Student: The target is a HIRAN domain-containing protein from Pseudomonadota: MEVEIFGPGLFAVQVVGESRRQGVLAAAAARGGEVSAVLRPEDDNPHDPNAVRVEIEGQLCGYLPRDTARLYRGNLAAAGDARLVVRCRARIAGGFLRPDGARAYYGLKLDLPPMVEE

The starting binder is a nanobody, numbered sequentially along its chain: QVQLQESGGGLVQPGSSLRLSCAASGFTFSDYTMHWVRQAPGKGPEWVSSISSDSSTINYATSVKGRFSISRDNPSKTLYLQMNSLRPEDSAVYYCAREISPKPNPNWPILTYRGQGTQVTVSS

Predicted complex (target, then binder):
């Protein structure tokens, strides 16, 4: 079940691992740069049982940072269920052309509520 | 089944007032925190306001504080948004929404269910 969550409009949460997903991010940037992101817990991740996938239009774009994922899962558990699939607002960042013609990587920022230790 | 239906939108001039209504059915309305969310063309949804089940806790987005007033009537299962001093930037489709659980976490509200929305257009 997908639900919605709203942050304070700061888009302060950086997604990691997006360097391998530049095509999806570039396409979203071309459409105006704000998208809906889906946060899907990945309980069977062998490296981090708290891992949270970040998806745009059903495609993996990266993960929450390790410490952020831990706090996110704890706060989600306190609010309802740690396994909820959550939709939130996201913005594309970066991707500008440098003077030498190389393009900076695109990044993704999420708008989530403040996270606290549970 | 949970149903929410918004009404009361319209085309108005800047400075006008409108009162939106949201009729709820299919759940125990008096148990849940309720919210208003709005979405302007080409933008993502924006949280506007919330009201606890007994109306004791009310919150507003900074952009509407002092101009909008949320209220509810639990016997009639109706949520309201009184919008005063409307500005062009308030133009949006307005949705009412329910929190996922009757015991909300006010720091981490998770929203589910919303209606089809009611259009508010503020222009000269």
């Amino acid at each position: 079940m997908e639900v919605e969550i709203f942050g304070p409009g700061l888009f302060a949460v950086q997604v990691v691992g997006e360097s391998r997903r530049q095509g999806v991010l570039a396409a979203a940037a071309a459409r105006g740069g704000e998208v809906s992101a889906v946060l899907r817990p990945e309980d069977d991740n062998p490296h981090d049982p708290n891992a949270v996938r970040v998806e745009i239009e059903g495609q993996l774009c990266g993960y929450l940072p390790r410490d952020t994922a831990r706090l996110y899962r704890g706060n989600l558990a306190a609010a309802g269920d740690a396994r909820l699939v959550v939709r939130c607002r996201a913005r594309i960042a970066g991707g500008f052309l440098r003077p030498d013609g190389a393009r900076a990587y695109y990044g993704l920022k999420l708008d989530l509520p403040p996270m606290v230790e549970e | 089944q949970v149903q929410l239906q918004e009404s009361g939108g319209g085309l108005v001039q800047p400075g006008s007032s409108l009162r939106l209504s949201c009729a709820a059915s299919g759940f125990t309305f008096s148990d849940y925190t309720m919210h208003w969310v709005r979405q302007a063309p080409g933008k993502g949804p924006e949280w506007v306001s919330s009201i606890s089940s007994d109306s004791s806790t009310i919150n507003y987005a900074t952009s509407v504080k002092g101009r909008f007033s949320i209220s509810r009537d639990n016997p009639s299962k109706t949520l309201y948004l009184q919008m005063n001093s409307l500005r062009p930037e308030d133009s949006a489709v307005y949705y009412c929404a329910r929190e996922i659980s009757p015991k909300p976490n006010p720091n981490w509200p998770i929203l589910t269910y919303r209606g089809q929305g009611t259009q508010v257009t503020v222009s000269s």

How does it sit on the target?

Tutor: All structures and outcomes here are computed, with no binder made or measured. The binder's CDR3 does much of the work. Its W108 nestles among target I5, Y72, N75, L76, P113 and M115 and hydrogen bonds to the backbone of target P114. Binder I110 rests against target V3, I5 and A79, while binder L111 pairs backbones with target E4 and touches F6. In the framework, V37, P45 and W47 gather around target F6, the G44 backbone hydrogen bonds to target E34, and R114 forms a salt bridge with target E4.

Student: That is our incumbent, then. What does the substitution L111V do in the first round?

Tutor: It is predicted to be harmless, with no real gain. Valine keeps the backbone bond to target E4 and the contact with F6, so a shorter hydrophobic side chain seems sufficient. Binder G44 loses target E34 and binder I110 loses target A79, at no evident cost. The incumbent stays.

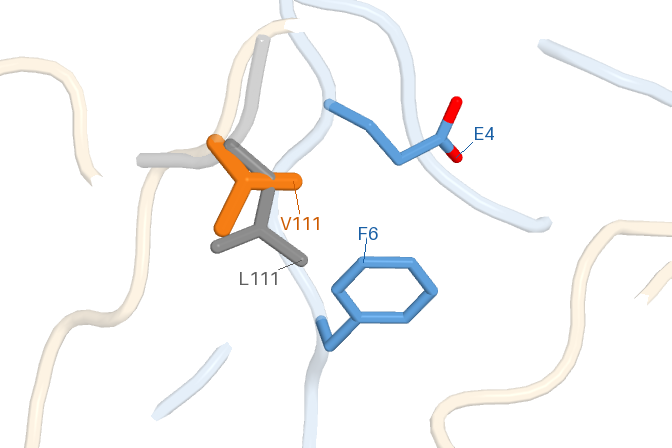
Binder L111V beside target E4 and F6, with the old side chain gray, the new one orange and target residues blue. These views use one predicted model apiece and draw its polar contacts as dashes; the text follows the consensus of the predictions, so the two can differ.

Student: What about I100Y, also in CDR3?

Tutor: This is predicted to boost binding. Isoleucine only grazes target V3 and L84, whereas tyrosine lies against M1, G80 and L84. The larger ring probably covers surface that isoleucine cannot reach. Although binder G44 loses its bond to target E34, this design becomes the incumbent.

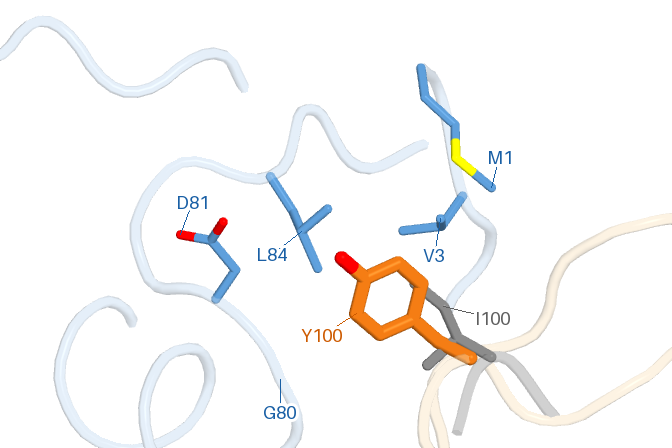
Binder I100Y with target M1, V3, G80, D81 and L84.

Student: And Y100P at the same position?

Tutor: It is predicted to diminish binding sharply. No reliable placement of the binder emerges, so there are no new contacts to read. Proline removes the aromatic ring that meets target M1, G80 and L84 and also constrains the backbone; either could matter. Y100 stays.

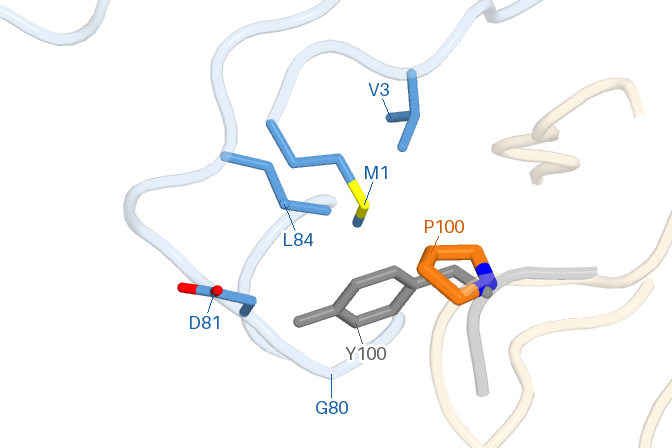
Binder Y100P with target M1, V3, G80, D81 and L84.

Student: How do W108Y, L111Y and Y113W fare together?

Tutor: They are predicted to be very harmful and are dropped. In the incumbent, binder W108 fills the site around target Y72, binder L111 meets target F6, and binder Y113 touches target M1. With all three resized, the binder's position becomes uncertain, and no single substitution can be blamed.

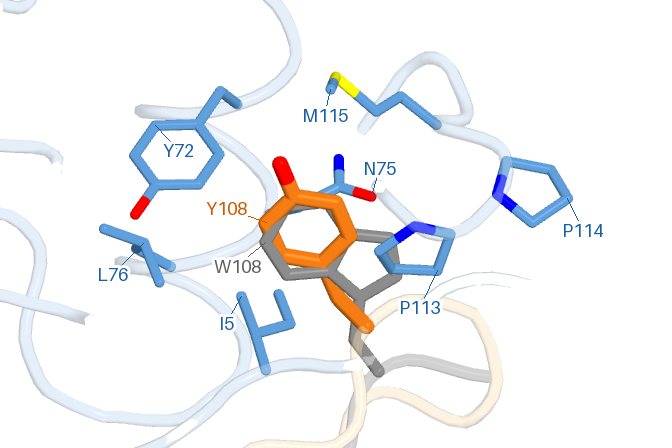
Binder W108Y with target I5, Y72, N75, L76, P113, P114 and M115.

Student: What happens with N105S, W108K and P109I?

Tutor: The set is predicted to diminish binding greatly, so the incumbent stands. The binder shifts, S105 lets go of target A79, and K108 holds none of tryptophan's contacts. Binder I109 now meets target I5, N75 and M115, former neighbors of the tryptophan. A charged lysine plausibly suits that largely hydrophobic site poorly, though this round does not isolate it.

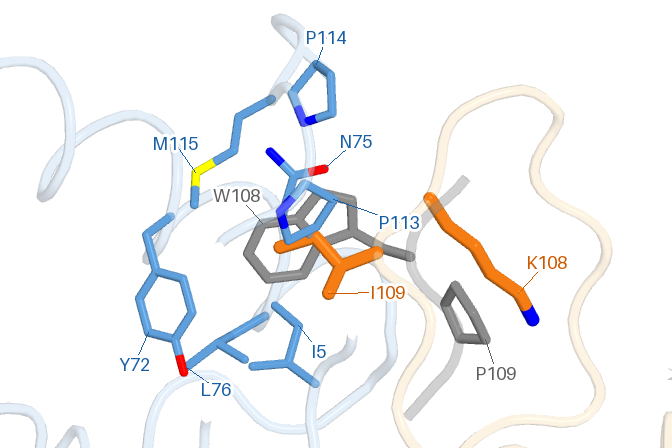
Binder W108K and P109I with target residues including I5, Y72, N75 and M115.

Student: And the combination of Y100N, W108Y and I110Y?

Tutor: It is predicted to be severely harmful and is set aside. The complex has no dependable arrangement, so the explanation is conjecture. Positions 100 and 108 both lose ring surface, while tyrosine may crowd the space binder I110 occupies among target V3, I5, L76, A79 and L84.

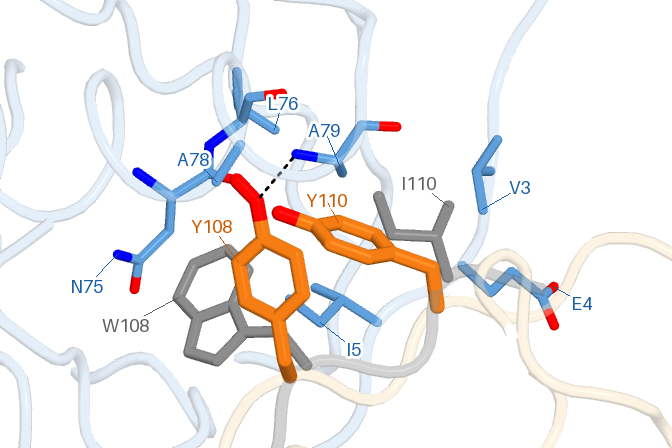
Binder W108Y and I110Y with target V3, E4, I5, N75, L76, A78 and A79.

Student: What does N105S do alone?

Tutor: Predicted binding is essentially unchanged, and the incumbent keeps N105. Serine touches target A79 just as asparagine does, so either small polar residue seems adequate. That suggests N105S alone does not account for the earlier loss alongside W108K and P109I.

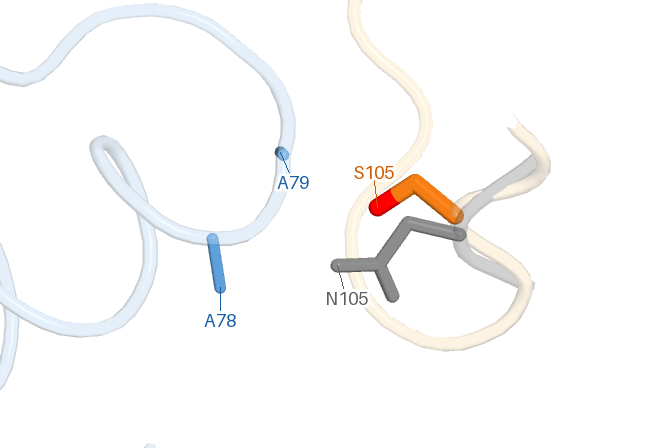
Binder N105S with target A78 and A79.

Student: How about S101R?

Tutor: Arginine here is predicted to diminish binding markedly, so serine stays. Serine only brushes target A79; arginine leans on G80 and hydrogen bonds to its backbone. Meanwhile binder W108 loses target M115. Accommodating the long side chain may disturb the loop, but these contacts hardly explain so large a drop.

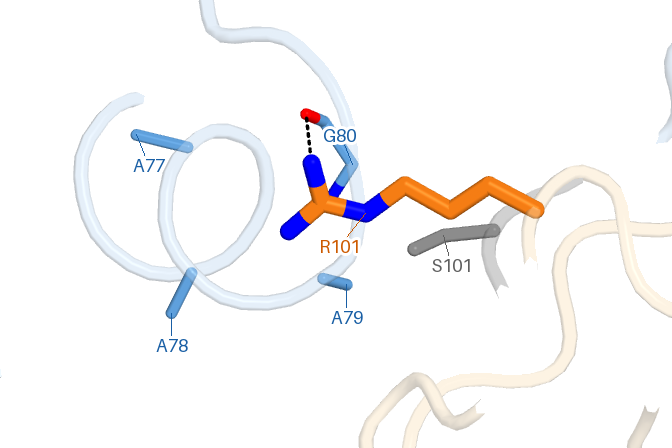
Binder S101R with target A77, A78, A79 and G80.

Student: What comes of N105Y, L111V and T112A?

Tutor: Together they are predicted to be helpful, and all three enter the incumbent. Where asparagine meets only target A79, tyrosine spreads across N75, A78, A79 and E118, hydrogen bonding to N75 and E118. Binder V111 and A112 keep their predecessors' contacts.

Elsewhere, hydrogen bonds appear from binder G44, Y100 and P109 to target E34, D81 and F6 respectively, while binder Y100, W108 and I110 lose touch with target G80, M115 and V3. Tyrosine is a plausible driver, with a ring to cover the helix and a hydroxyl for polar partners, but the credit belongs to the set.

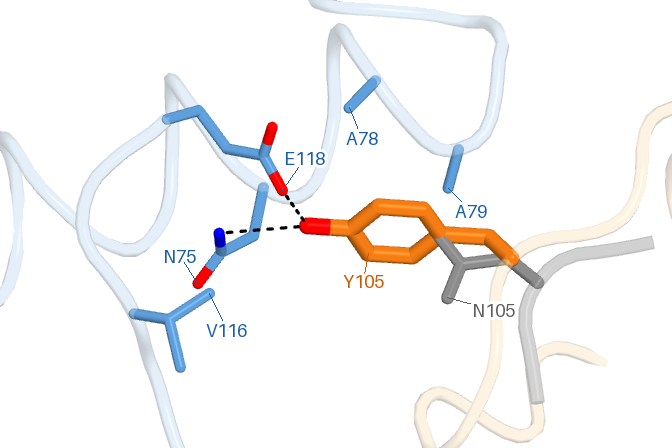
Binder N105Y with target N75, A78, A79, V116 and E118.

Student: And P106K, next door?

Tutor: That is predicted to be harmful, and proline is retained. Proline has no lasting contact with the target, and lysine merely skims target N75, V116, E117 and E118. Binder Y105, however, loses its hold on target N75 and A78. Proline's rigidity may help position the neighboring ring.

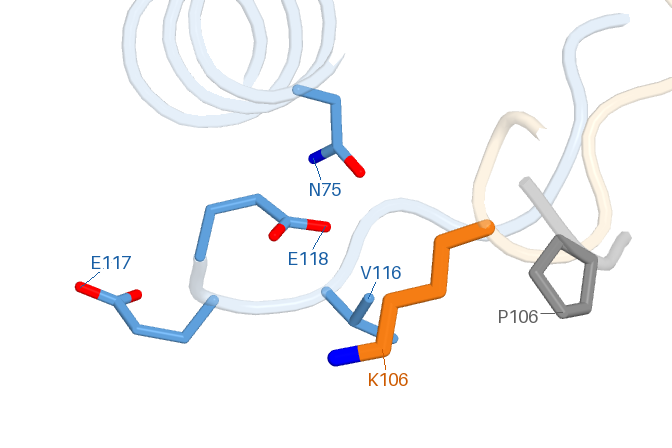
Binder P106K with target N75, V116, E117 and E118.

Student: How does the round with Y105R, W108L and P109G go?

Tutor: These are predicted to diminish binding heavily, and none is kept. Binder R105 retains only target A79, and binder L108 only target N75. Glycine preserves the backbone bond to target F6 but no longer rests against it. New contacts elsewhere, with target R89, A79 and A78, apparently cannot make up for the lost packing.

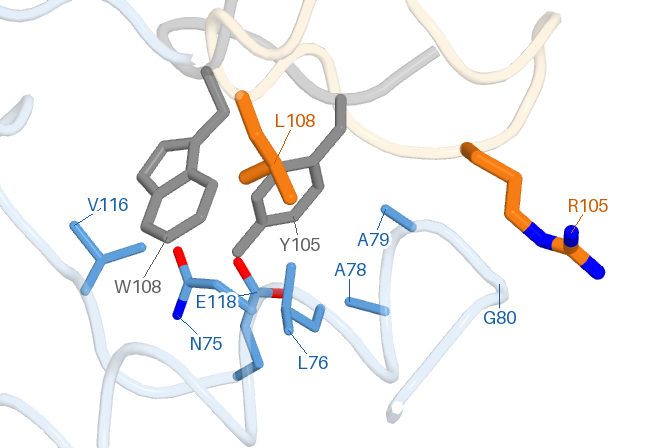
Binder W108L and Y105R with target residues including N75, L76, A79 and E118.

Student: What about P102E?

Tutor: It is predicted to be harmless, though no better, so the incumbent is unchanged. Neither proline nor glutamate engages the target consistently, which probably explains why a new charge is tolerated here.

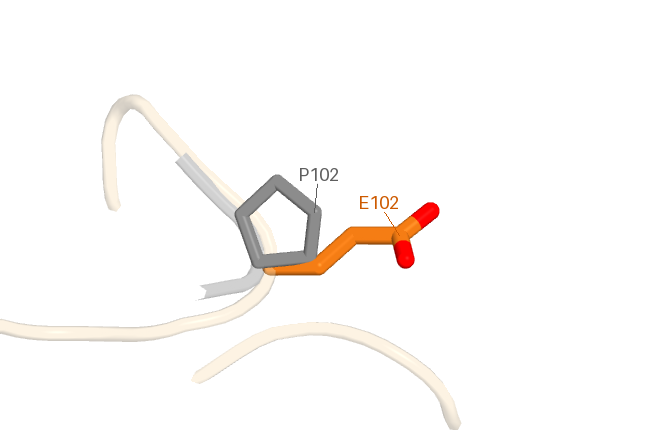
Binder P102E, with no target residue near enough to be drawn.

Student: And K103E, Y105S and W108Y together?

Tutor: The trio is predicted to be strongly harmful and is discarded. Binder E103 loses lysine's hydrogen bond to the backbone of target A78, and S105 gives up all of tyrosine's contacts. Binder Y108 hydrogen bonds to target N75, P114 and V116 but leaves I5, Y72 and L76, while binder P109 parts from target F6. Polar bonds may be a poor exchange for tryptophan's hydrophobic fit, although the three effects cannot be separated.

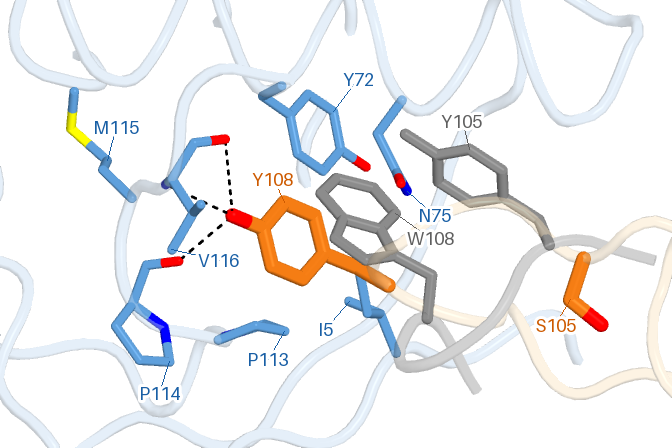
Binder W108Y and Y105S with target residues including I5, Y72, N75, P114 and V116.

Student: What does P109I do by itself?

Tutor: It is predicted to boost binding and joins the incumbent. Like proline, isoleucine lies against target F6 and pairs with its backbone. Binder I110 regains target V3, while binder Y100 loses its bond to target D81, and binder W108 and A112 lose target L76 and M1 respectively. The contacts do not clearly explain the gain. Perhaps a beta-branched residue better suits an extended backbone beside the target's strand.

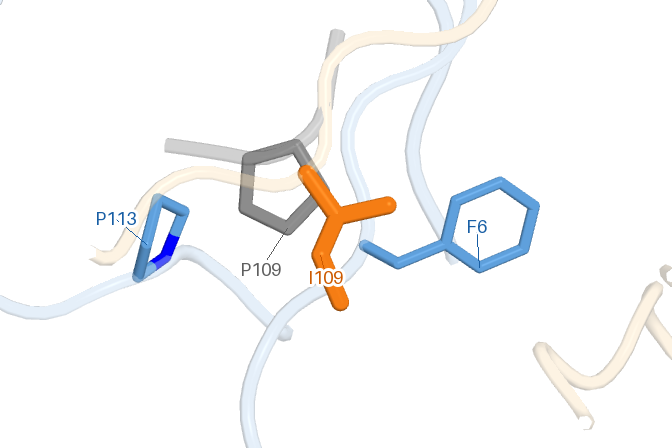
Binder P109I with target F6 and P113.

Student: How does S101R fare on this incumbent?

Tutor: Again it is predicted to diminish binding steeply, and serine stays. Serine's faint touch on target A79 gives way to an arginine with no stable partner. Binder P102 and P104 now meet target A79, and binder Y100 bonds to target D81, but binder Y105 no longer lies against target A78, A79 and E118. In both backgrounds, arginine seems to unsettle an aromatic residue further along the loop.

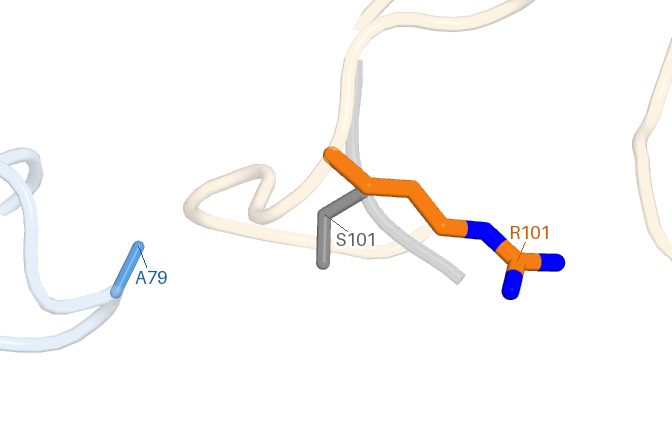
Binder S101R with target A79.

Student: Which design comes out best overall?

Tutor: The one carrying I100Y, N105Y, P109I, L111V and T112A. It is predicted to bind far better than the start, with a confidently modelled interface. Its sequence is: QVQLQESGGGLVQPGSSLRLSCAASGFTFSDYTMHWVRQAPGKGPEWVSSISSDSSTINYATSVKGRFSISRDNPSKTLYLQMNSLRPEDSAVYYCAREYSPKPYPNWIIVAYRGQGTQVTVSS

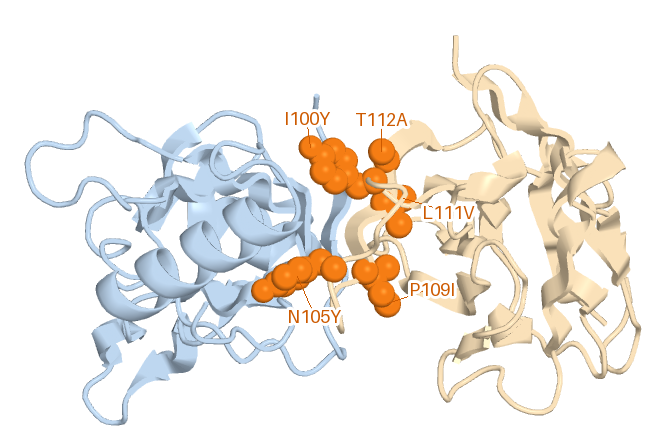
The final complex, with the target pale blue, the binder pale orange and side chains that differ from the start as orange spheres.

Student: So what does this target want from a binder?

Tutor: The predictions favor aromatic anchors in CDR3: tyrosine at 100 against target M1, V3 and L84, tyrosine at 105 along the target helix and E118, and tryptophan at 108 among target I5, Y72, N75 and P113. They also favor branched hydrophobic residues at binder 109 to 111, following the target strand from V3 to F6 with backbone hydrogen bonds. Framework V37, P45 and W47 supply a hydrophobic cradle for target F6, and binder R114 supplies a positive charge for target E4.

They disfavor proline at binder 100, arginine at 101 and lysine at 106, so even positions with little direct contact deserve care. Every design replacing W108 is also predicted to fare far worse, though always alongside other substitutions, which makes keeping that tryptophan the prudent choice.